# Antibody Fv design against an HPt domain-containing protein

The target is an HPt domain-containing protein from Bacteroidota.

Target sequence: MATAEGDALVLDRDWLEGLVSDDSSILVELTQLFEEQSVALAGMLEQGAGCGDVMALRAAAHKLKGSAASMGLRSLSGQLEGLEKLLDAGGMSQEVVAQRCEGVRRELDAAIGELRDYVELRTKNE

Starting Fv, with the heavy and light chains each numbered sequentially: VH: QVQLQESGGDLVKPGGSLRLSCAASGFISKYDIFNWVRQAPGKGLEWLSSISGALNYSNYADSVKGRFTISRDNAKNSLYLQMNSLRAEDTAVYYCARGGLLDPKPGAFEYWGQGTLVTVSS VL: QSALTQPPSASGSPGQSVTISCTGTSSDVGRLNFVSWYQQHPGKAPKLMIYEVSYRPSGVPDRFSGSKSGNTASLTVSGLQAEDEADYFCSSLAGLLKVVFGGGTKLTVL

Predicted structure:
Amino acid sequence: MATAEGDALVLDRDWLEGLVSDDSSILVELTQLFEEQSVALAGMLEQGAGCGDVMALRAAAHKLKGSAASMGLRSLSGQLEGLEKLLDAGGMSQEVVAQRCEGVRRELDAAIGELRDYVELRTKNE
Amino acid sequence: QVQLQESGGDLVKPGGSLRLSCAASGFISKYDIFNWVRQAPGKGLEWLSSISGALNYSNYADSVKGRFTISRDNAKNSLYLQMNSLRAEDTAVYYCARGGLLDPKPGAFEYWGQGTLVTVSS
Amino acid sequence: QSALTQPPSASGSPGQSVTISCTGTSSDVGRLNFVSWYQQHPGKAPKLMIYEVSYRPSGVPDRFSGSKSGNTASLTVSGLQAEDEADYFCSSLAGLLKVVFGGGTKLTVL
Repeated sequence: MATAEGDALVLDRDWLEGLVSDDSSILVELTQLFEEQSVALAGMLEQGAGCGDVMALRAAAHKLKGSAASMGLRSLSGQLEGLEKLLDAGGMSQEVVAQRCEGVRRELDAAIGELRDYVELRTKNE
Repeated sequence: QVQLQESGGDLVKPGGSLRLSCAASGFISKYDIFNWVRQAPGKGLEWLSSISGALNYSNYADSVKGRFTISRDNAKNSLYLQMNSLRAEDTAVYYCARGGLLDPKPGAFEYWGQGTLVTVSS
Repeated sequence: QSALTQPPSASGSPGQSVTISCTGTSSDVGRLNFVSWYQQHPGKAPKLMIYEVSYRPSGVPDRFSGSKSGNTASLTVSGLQAEDEADYFCSSLAGLLKVVFGGGTKLTVL
């Protein structure tokens, strides 16, 4: 079944706007919390890919997927769902897994950039 | 893996106060979001309050805002609900539940305690 | 707070399918994909059956499925069994650290 992966929004701003509604001050803290968690999890993905630890990879991918979905980061969440499915199927080379983790890192960087732009827009309009 | 245990339910007179506790065990992180949900006898579920330690933020249902206060003690892995100005309609089983934002299952309460009964009656 | 509307009851015979609706607004169910469904047997805590509209937690049978169209989410129970007789509640995120529940549906297996 085709998933939201094909829809490719980096950040669903309508979702995030609805979530924080009248209290934009919490948006700064929420974004910082996501950045802290996501950078740590991305490091775990890269380390797991480098040493072939499939269980650590799956755990980090699953947690980062959930956090990205909560923030409205649709493209990142979709790529992580795809990575989880790849790991569940097995049989992929370490090089293919590493390439997918590099893609996740690039998408995470894009997601953080979009979040920072959104935070700047919201705090400037106050 | 995560287990939640409520305590402190009791019989209280209208206008009284009561403090509920929820002990959490298993793997607990600063990213966990904890909730109080109640269910009056024969009725549905009503979300009451949520707290995030990492965001230093809490929120409340309109029905309890100003009367109930959620708090958390990270050192004791405990969640509290201070209930003041109790009314007959506050009679319910009170559950603590884990879930919320940034969880692997966003917006879902996957772990629930067994509930503690609060009865508000003369 | 009860912005989500469910029918108060539903019924079906063993082996059939039953669908329970959960209707919200364009600002919760309609635009958000964070609808959950809970099963509750008498005297027990609720059990999560569906999250994010259509995903099942581990251990939930695939005869439980969820979907959404417009402002209405649906839980479908196929291959109905006696143990499916219970109360079913939907929920949706309604803001940061804020959740709303539906009023609940009593499912009877005939």

All structures and binding outcomes here come from computation, not from experiment.

## Round 1: heavy G100→P

Heavy G100, in CDR-H3, has no lasting contact with the target. Changing it to proline leaves predicted binding essentially unchanged, and the starting Fv remains the working design.

The proline makes no lasting contact either. Heavy D103 gains contact with target K63 and light Y55 hydrogen-bonds to target K65, while heavy P106 loses target G66. The loop seems to tolerate a stiffer backbone without profiting from it.

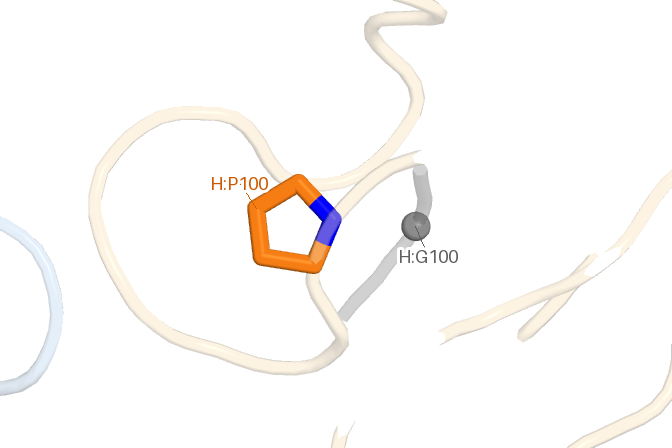
Heavy G100→P, with no target residue near enough to draw; close-ups show the old side chain in gray, the new in orange and target residues in blue. Only one of the repeated predictions is pictured each time, with dashes for its possible hydrogen bonds; the description keeps to bonds found in a majority of the models.

## Round 2: heavy L101→N and light L96→F

Heavy L101, in CDR-H3, rests against target L19 and L30. Light L96, in CDR-L3, touches target L19 and I26 and shares a backbone hydrogen bond with L19. The double mutant is far inferior by the score and is dropped.

No reliable bound structure emerges. Asparagine may be too polar for this hydrophobic patch, or phenylalanine too bulky, but the pair does not tell us which.

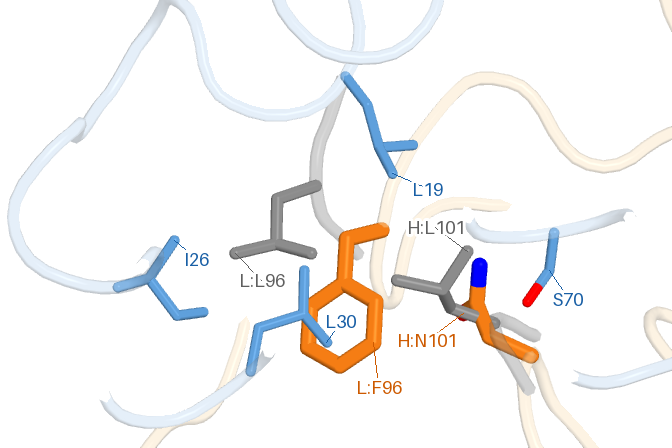
Heavy L101→N and light L96→F, with target L19, I26, L30 and S70.

## Round 3: light E52→D

Light E52, in CDR-L2, only grazes target A69. With aspartate, predicted binding is improved, and this variant becomes the working design.

The shorter acid brushes target K65, a suitable neighbor for a negative charge, and light Y55 hydrogen-bonds to that lysine. The same bond appeared in round 1 without benefit, however, so the contacts do not fully explain the gain.

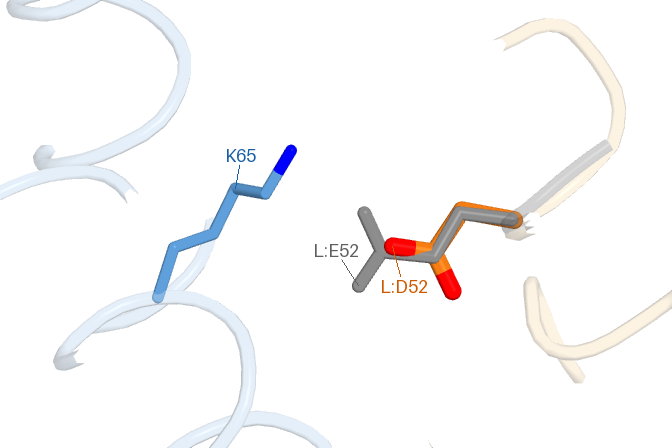
Light E52→D beside target K65, with the old binder laid onto the new pose.

## Round 4: heavy Y57→W and light Y51→R

Heavy Y57, in CDR-H2, lies against target I26, and the framework residue light Y51 hydrogen-bonds to target H62. Together the mutations greatly reduce predicted binding, and neither is kept.

The model cannot place this Fv with confidence. Tryptophan could crowd I26, and arginine brings positive charge toward a target stretch that includes K63 and K65. Either could be responsible.

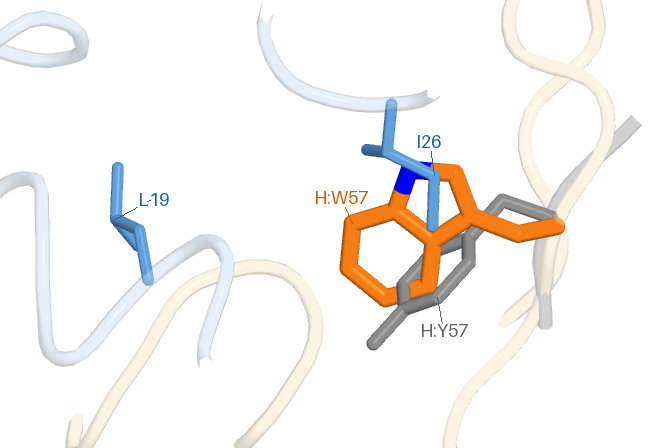
Heavy Y57→W near target L19 and I26, with the variant laid onto the earlier pose.

## Round 5: heavy L102→I

Heavy L102, in CDR-H3, nestles among target L33, F34 and M71, and its backbone hydrogen-bonds to target Q37 and S67. The isoleucine variant is inferior by the score, so leucine stays.

Isoleucine keeps L33 and F34 and engages S67, but loses M71 and the bond to Q37. Elsewhere, light Y55 gains a hydrogen bond to target E84. The two isomers are similarly hydrophobic, so shape probably matters: branching next to the backbone may fit this pocket less well.

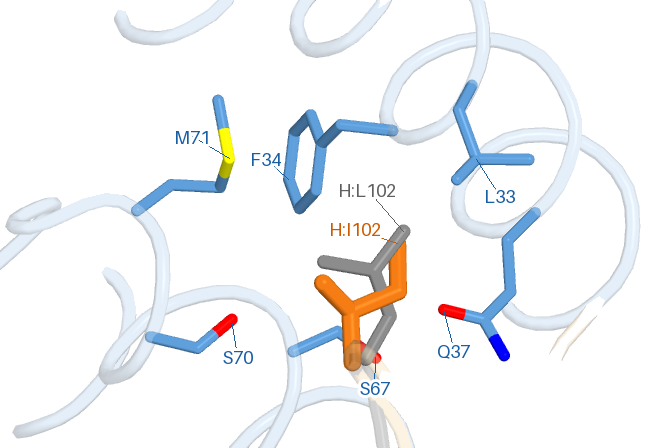
Heavy L102→I among target L33, F34, Q37, S67, S70 and M71.

## Round 6: heavy Y31→F and light L96→T

Heavy Y31, in CDR-H1, lightly touches target L33, E36 and Q37, while light L96 leans on target L19. Predicted binding is reduced, and the working design stands.

Phenylalanine sits more firmly on the same residues, and threonine hydrogen-bonds to the L19 backbone and touches target I26. Heavy L101 and L102 also gain contacts with target S70. However, hydrogen bonds disappear between heavy L102 and target S67, light Y51 and target H62, and light Y55 and target K65. These losses may outweigh the local gains, though neither mutation can be singled out.

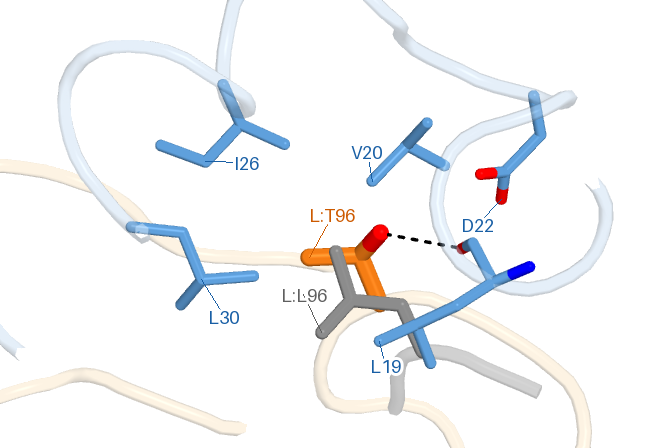
Light L96→T with target L19, V20, D22, I26 and L30.

## Round 7: light D52→R

Light D52 sits just within reach of target K65. Arginine here is far inferior by the score and is discarded.

The prediction yields no dependable complex. A long, positive side chain now replaces an acid beside a lysine, so charge repulsion is a likely cause, perhaps with some crowding.

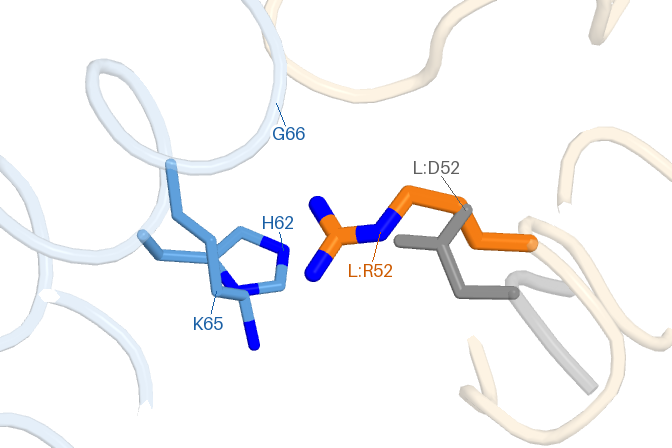
Light D52→R near target H62, K65 and G66.

## Round 8: heavy Y57→L

Heavy Y57 covers target I26 with its ring. The leucine variant is about level by the score, and the working design keeps tyrosine.

Leucine also rests on I26, and heavy Y31 settles against target Q37. This suggests that a hydrophobic side chain can serve here without being aromatic.

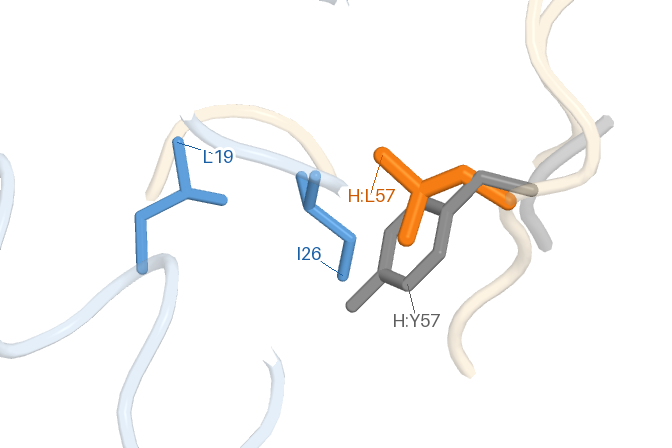
Heavy Y57→L with target L19 and I26.

## Round 9: heavy N56→D and heavy P106→F

Heavy N56, in CDR-H2, has no persistent target contact, and heavy P106, in CDR-H3, touches target S70. Predicted binding is greatly improved, and both mutations enter the working design.

Aspartate likewise stays clear of the target, while phenylalanine keeps S70 and reaches target L19. Heavy P104 gains contact with target G66, although the hydrogen bonds from heavy L102 to target S67 and light Y55 to target K65 are lost. Burying more hydrophobic surface against L19 is a plausible explanation, but neither mutation is tested alone.

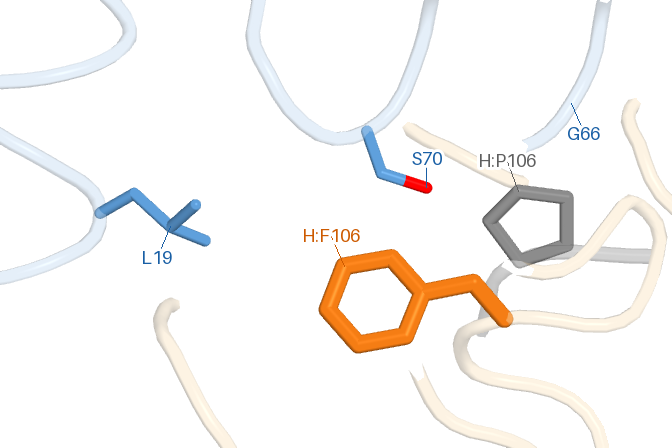
Heavy P106→F with target L19, G66 and S70.

## Round 10: heavy I28→T, heavy P104→G and light R31→K

Heavy I28, in CDR-H1, has no steady partner. Heavy P104, in CDR-H3, lies on target H62, K63 and G66. Light R31, in CDR-L1, forms a salt bridge with target D12, close to the similarly charged target R74. By the score, the triple mutant is inferior, and it is set aside.

Threonine and lysine make no lasting contacts, and glycine only skims target K63, G66 and S67. Heavy N59 and light K98 also lose target D22, and heavy Y57 loses target D23. Removing the proline's surface and rigidity could be costly, as could breaking the salt bridge; their effects cannot be separated.

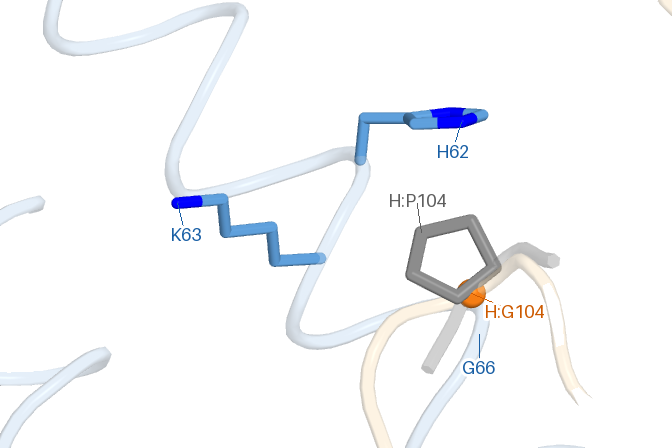
Heavy P104→G with target H62, K63 and G66.

## Round 11: heavy L102→Y

In the working design, heavy L102 contacts target L30, L33, F34 and M71, with a backbone hydrogen bond to target Q37. Tyrosine reduces predicted binding and is not retained.

It keeps those contacts and adds hydrogen bonds to target S67 and the L30 backbone. Heavy L55 gains target I26, while heavy Y31 loses target L33. The richer contacts do not explain the decline. As with isoleucine, the pocket may simply fit leucine better.

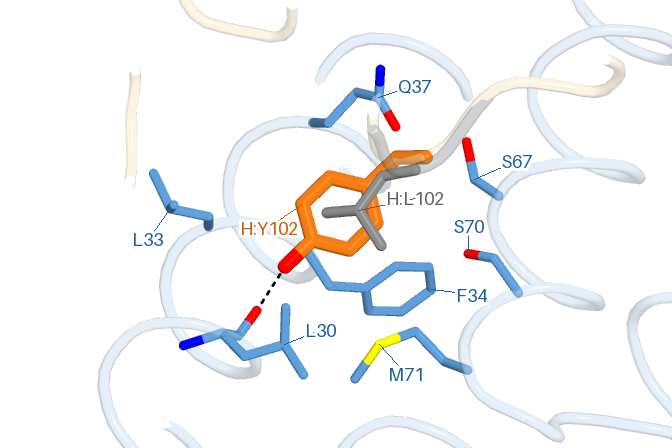
Heavy L102→Y among target L30, L33, F34, Q37, S67, S70 and M71.

## Round 12: heavy L102→N, light Y51→Q and light Y55→E

Heavy L102 fills the pocket just described. Light Y51 and light Y55, the latter in CDR-L2, both rest on target H62; Y51 hydrogen-bonds to it, and Y55 to target E84. This combination is far inferior by the score, and none of it carries forward.

No trustworthy binding pose is found. Asparagine puts a polar group in a greasy pocket, both rings leave H62, and glutamate may repel E84. Any of these could contribute.

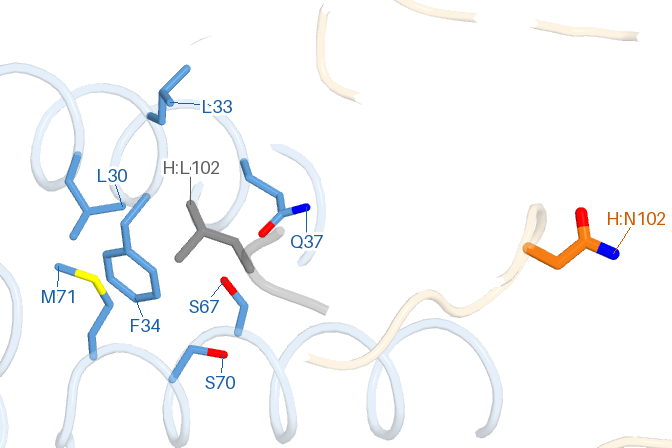
Heavy L102→N by target L30, L33, F34 and M71, with the variant laid onto the earlier pose.

## Round 13: heavy Y57→S

Heavy Y57 now lies against both D23 and I26 of the target. Predicted binding is sharply reduced with serine, so tyrosine remains.

Serine scarcely reaches I26. Despite some gains elsewhere, heavy N59 loses its hydrogen bond to target D22, light Y51 loses its packing on target H62, and light D52 loses a salt bridge with target K65. Since leucine was tolerated in round 8, the likely problem is too little hydrophobic bulk over I26.

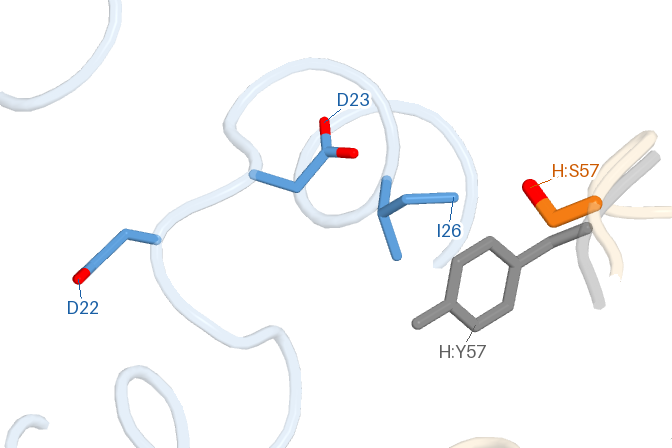
Heavy Y57→S with target D22, D23 and I26.

## Round 14: light G30→R, light R31→K and light D52→E

Light G30, in CDR-L1, makes no steady contact. Light R31 pairs with target D12, and light D52 with target K65. The variant is superior by the score and becomes the working design.

Light R30 takes over the D12 salt bridge and lies against target W15, though it too is near the positive target R74. Light K31 just brushes W15, and light E52 keeps the bridge to K65. Heavy L101 gains target L30, while contacts with target D22 and D23, and that of light L96 with target I26, are lost.

Unlike round 10, this round replaces the arginine it removes, which may be why lysine is acceptable at light 31. Still, no single mutation can be credited.

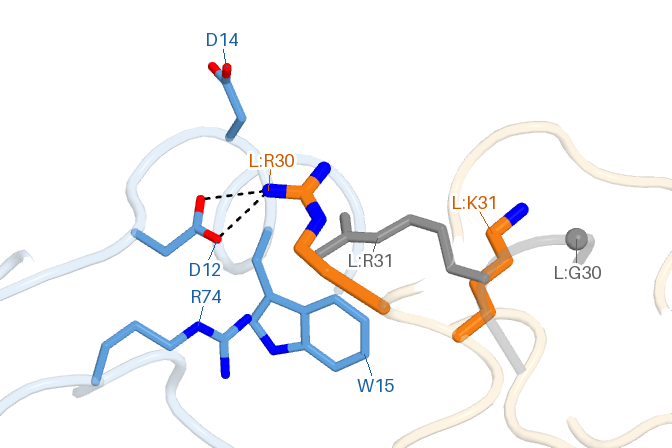
Light G30→R and R31→K with target D12, D14, W15 and R74, with the old binder laid onto the new pose.

## The resulting design

The round 14 variant is the best overall, with a confidently modelled interface and predicted binding greatly improved over the start. It carries heavy N56→D and P106→F and light G30→R and R31→K; light 52 is back to glutamate.

Final sequence: VH: QVQLQESGGDLVKPGGSLRLSCAASGFISKYDIFNWVRQAPGKGLEWLSSISGALDYSNYADSVKGRFTISRDNAKNSLYLQMNSLRAEDTAVYYCARGGLLDPKFGAFEYWGQGTLVTVSS VL: QSALTQPPSASGSPGQSVTISCTGTSSDVRKLNFVSWYQQHPGKAPKLMIYEVSYRPSGVPDRFSGSKSGNTASLTVSGLQAEDEADYFCSSLAGLLKVVFGGGTKLTVL

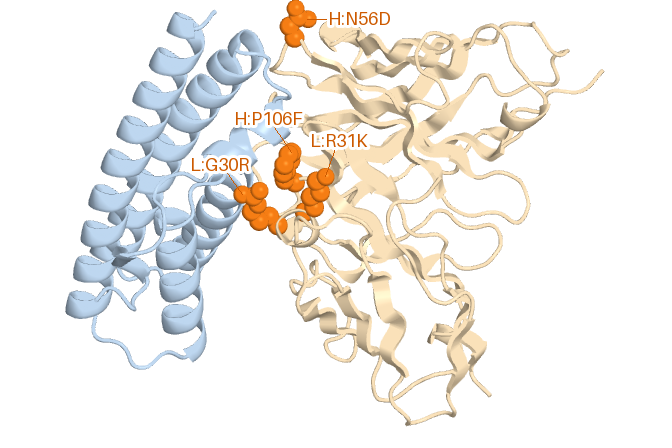
The final complex, with the target in pale blue, the binder in pale orange and side chains that differ from the start as orange spheres.

## What this target wants from a binder

The predictions favor a well-fitted hydrophobic center. Leucine at heavy 102, against target L30, L33, F34 and M71, outperforms both isoleucine and tyrosine. Heavy 57 needs enough bulk to cover target I26, which tyrosine or leucine supplies and serine does not.

Other preferences rest on combined mutations and are less certain. They include phenylalanine at heavy 106 against target L19 and S70, leucines at heavy 101 and light 96, proline at heavy 104, and tyrosines at light 51 and 55 around target H62.

Around this center, the predictions favor complementary charge: an acid at light 52 for target K65, and a CDR-L1 arginine that reaches target D12, in the best design also touching W15. They disfavor arginine at light 52 and small polar replacements for the hydrophobic anchors. Extra hydrogen bonds alone do not ensure better predicted binding.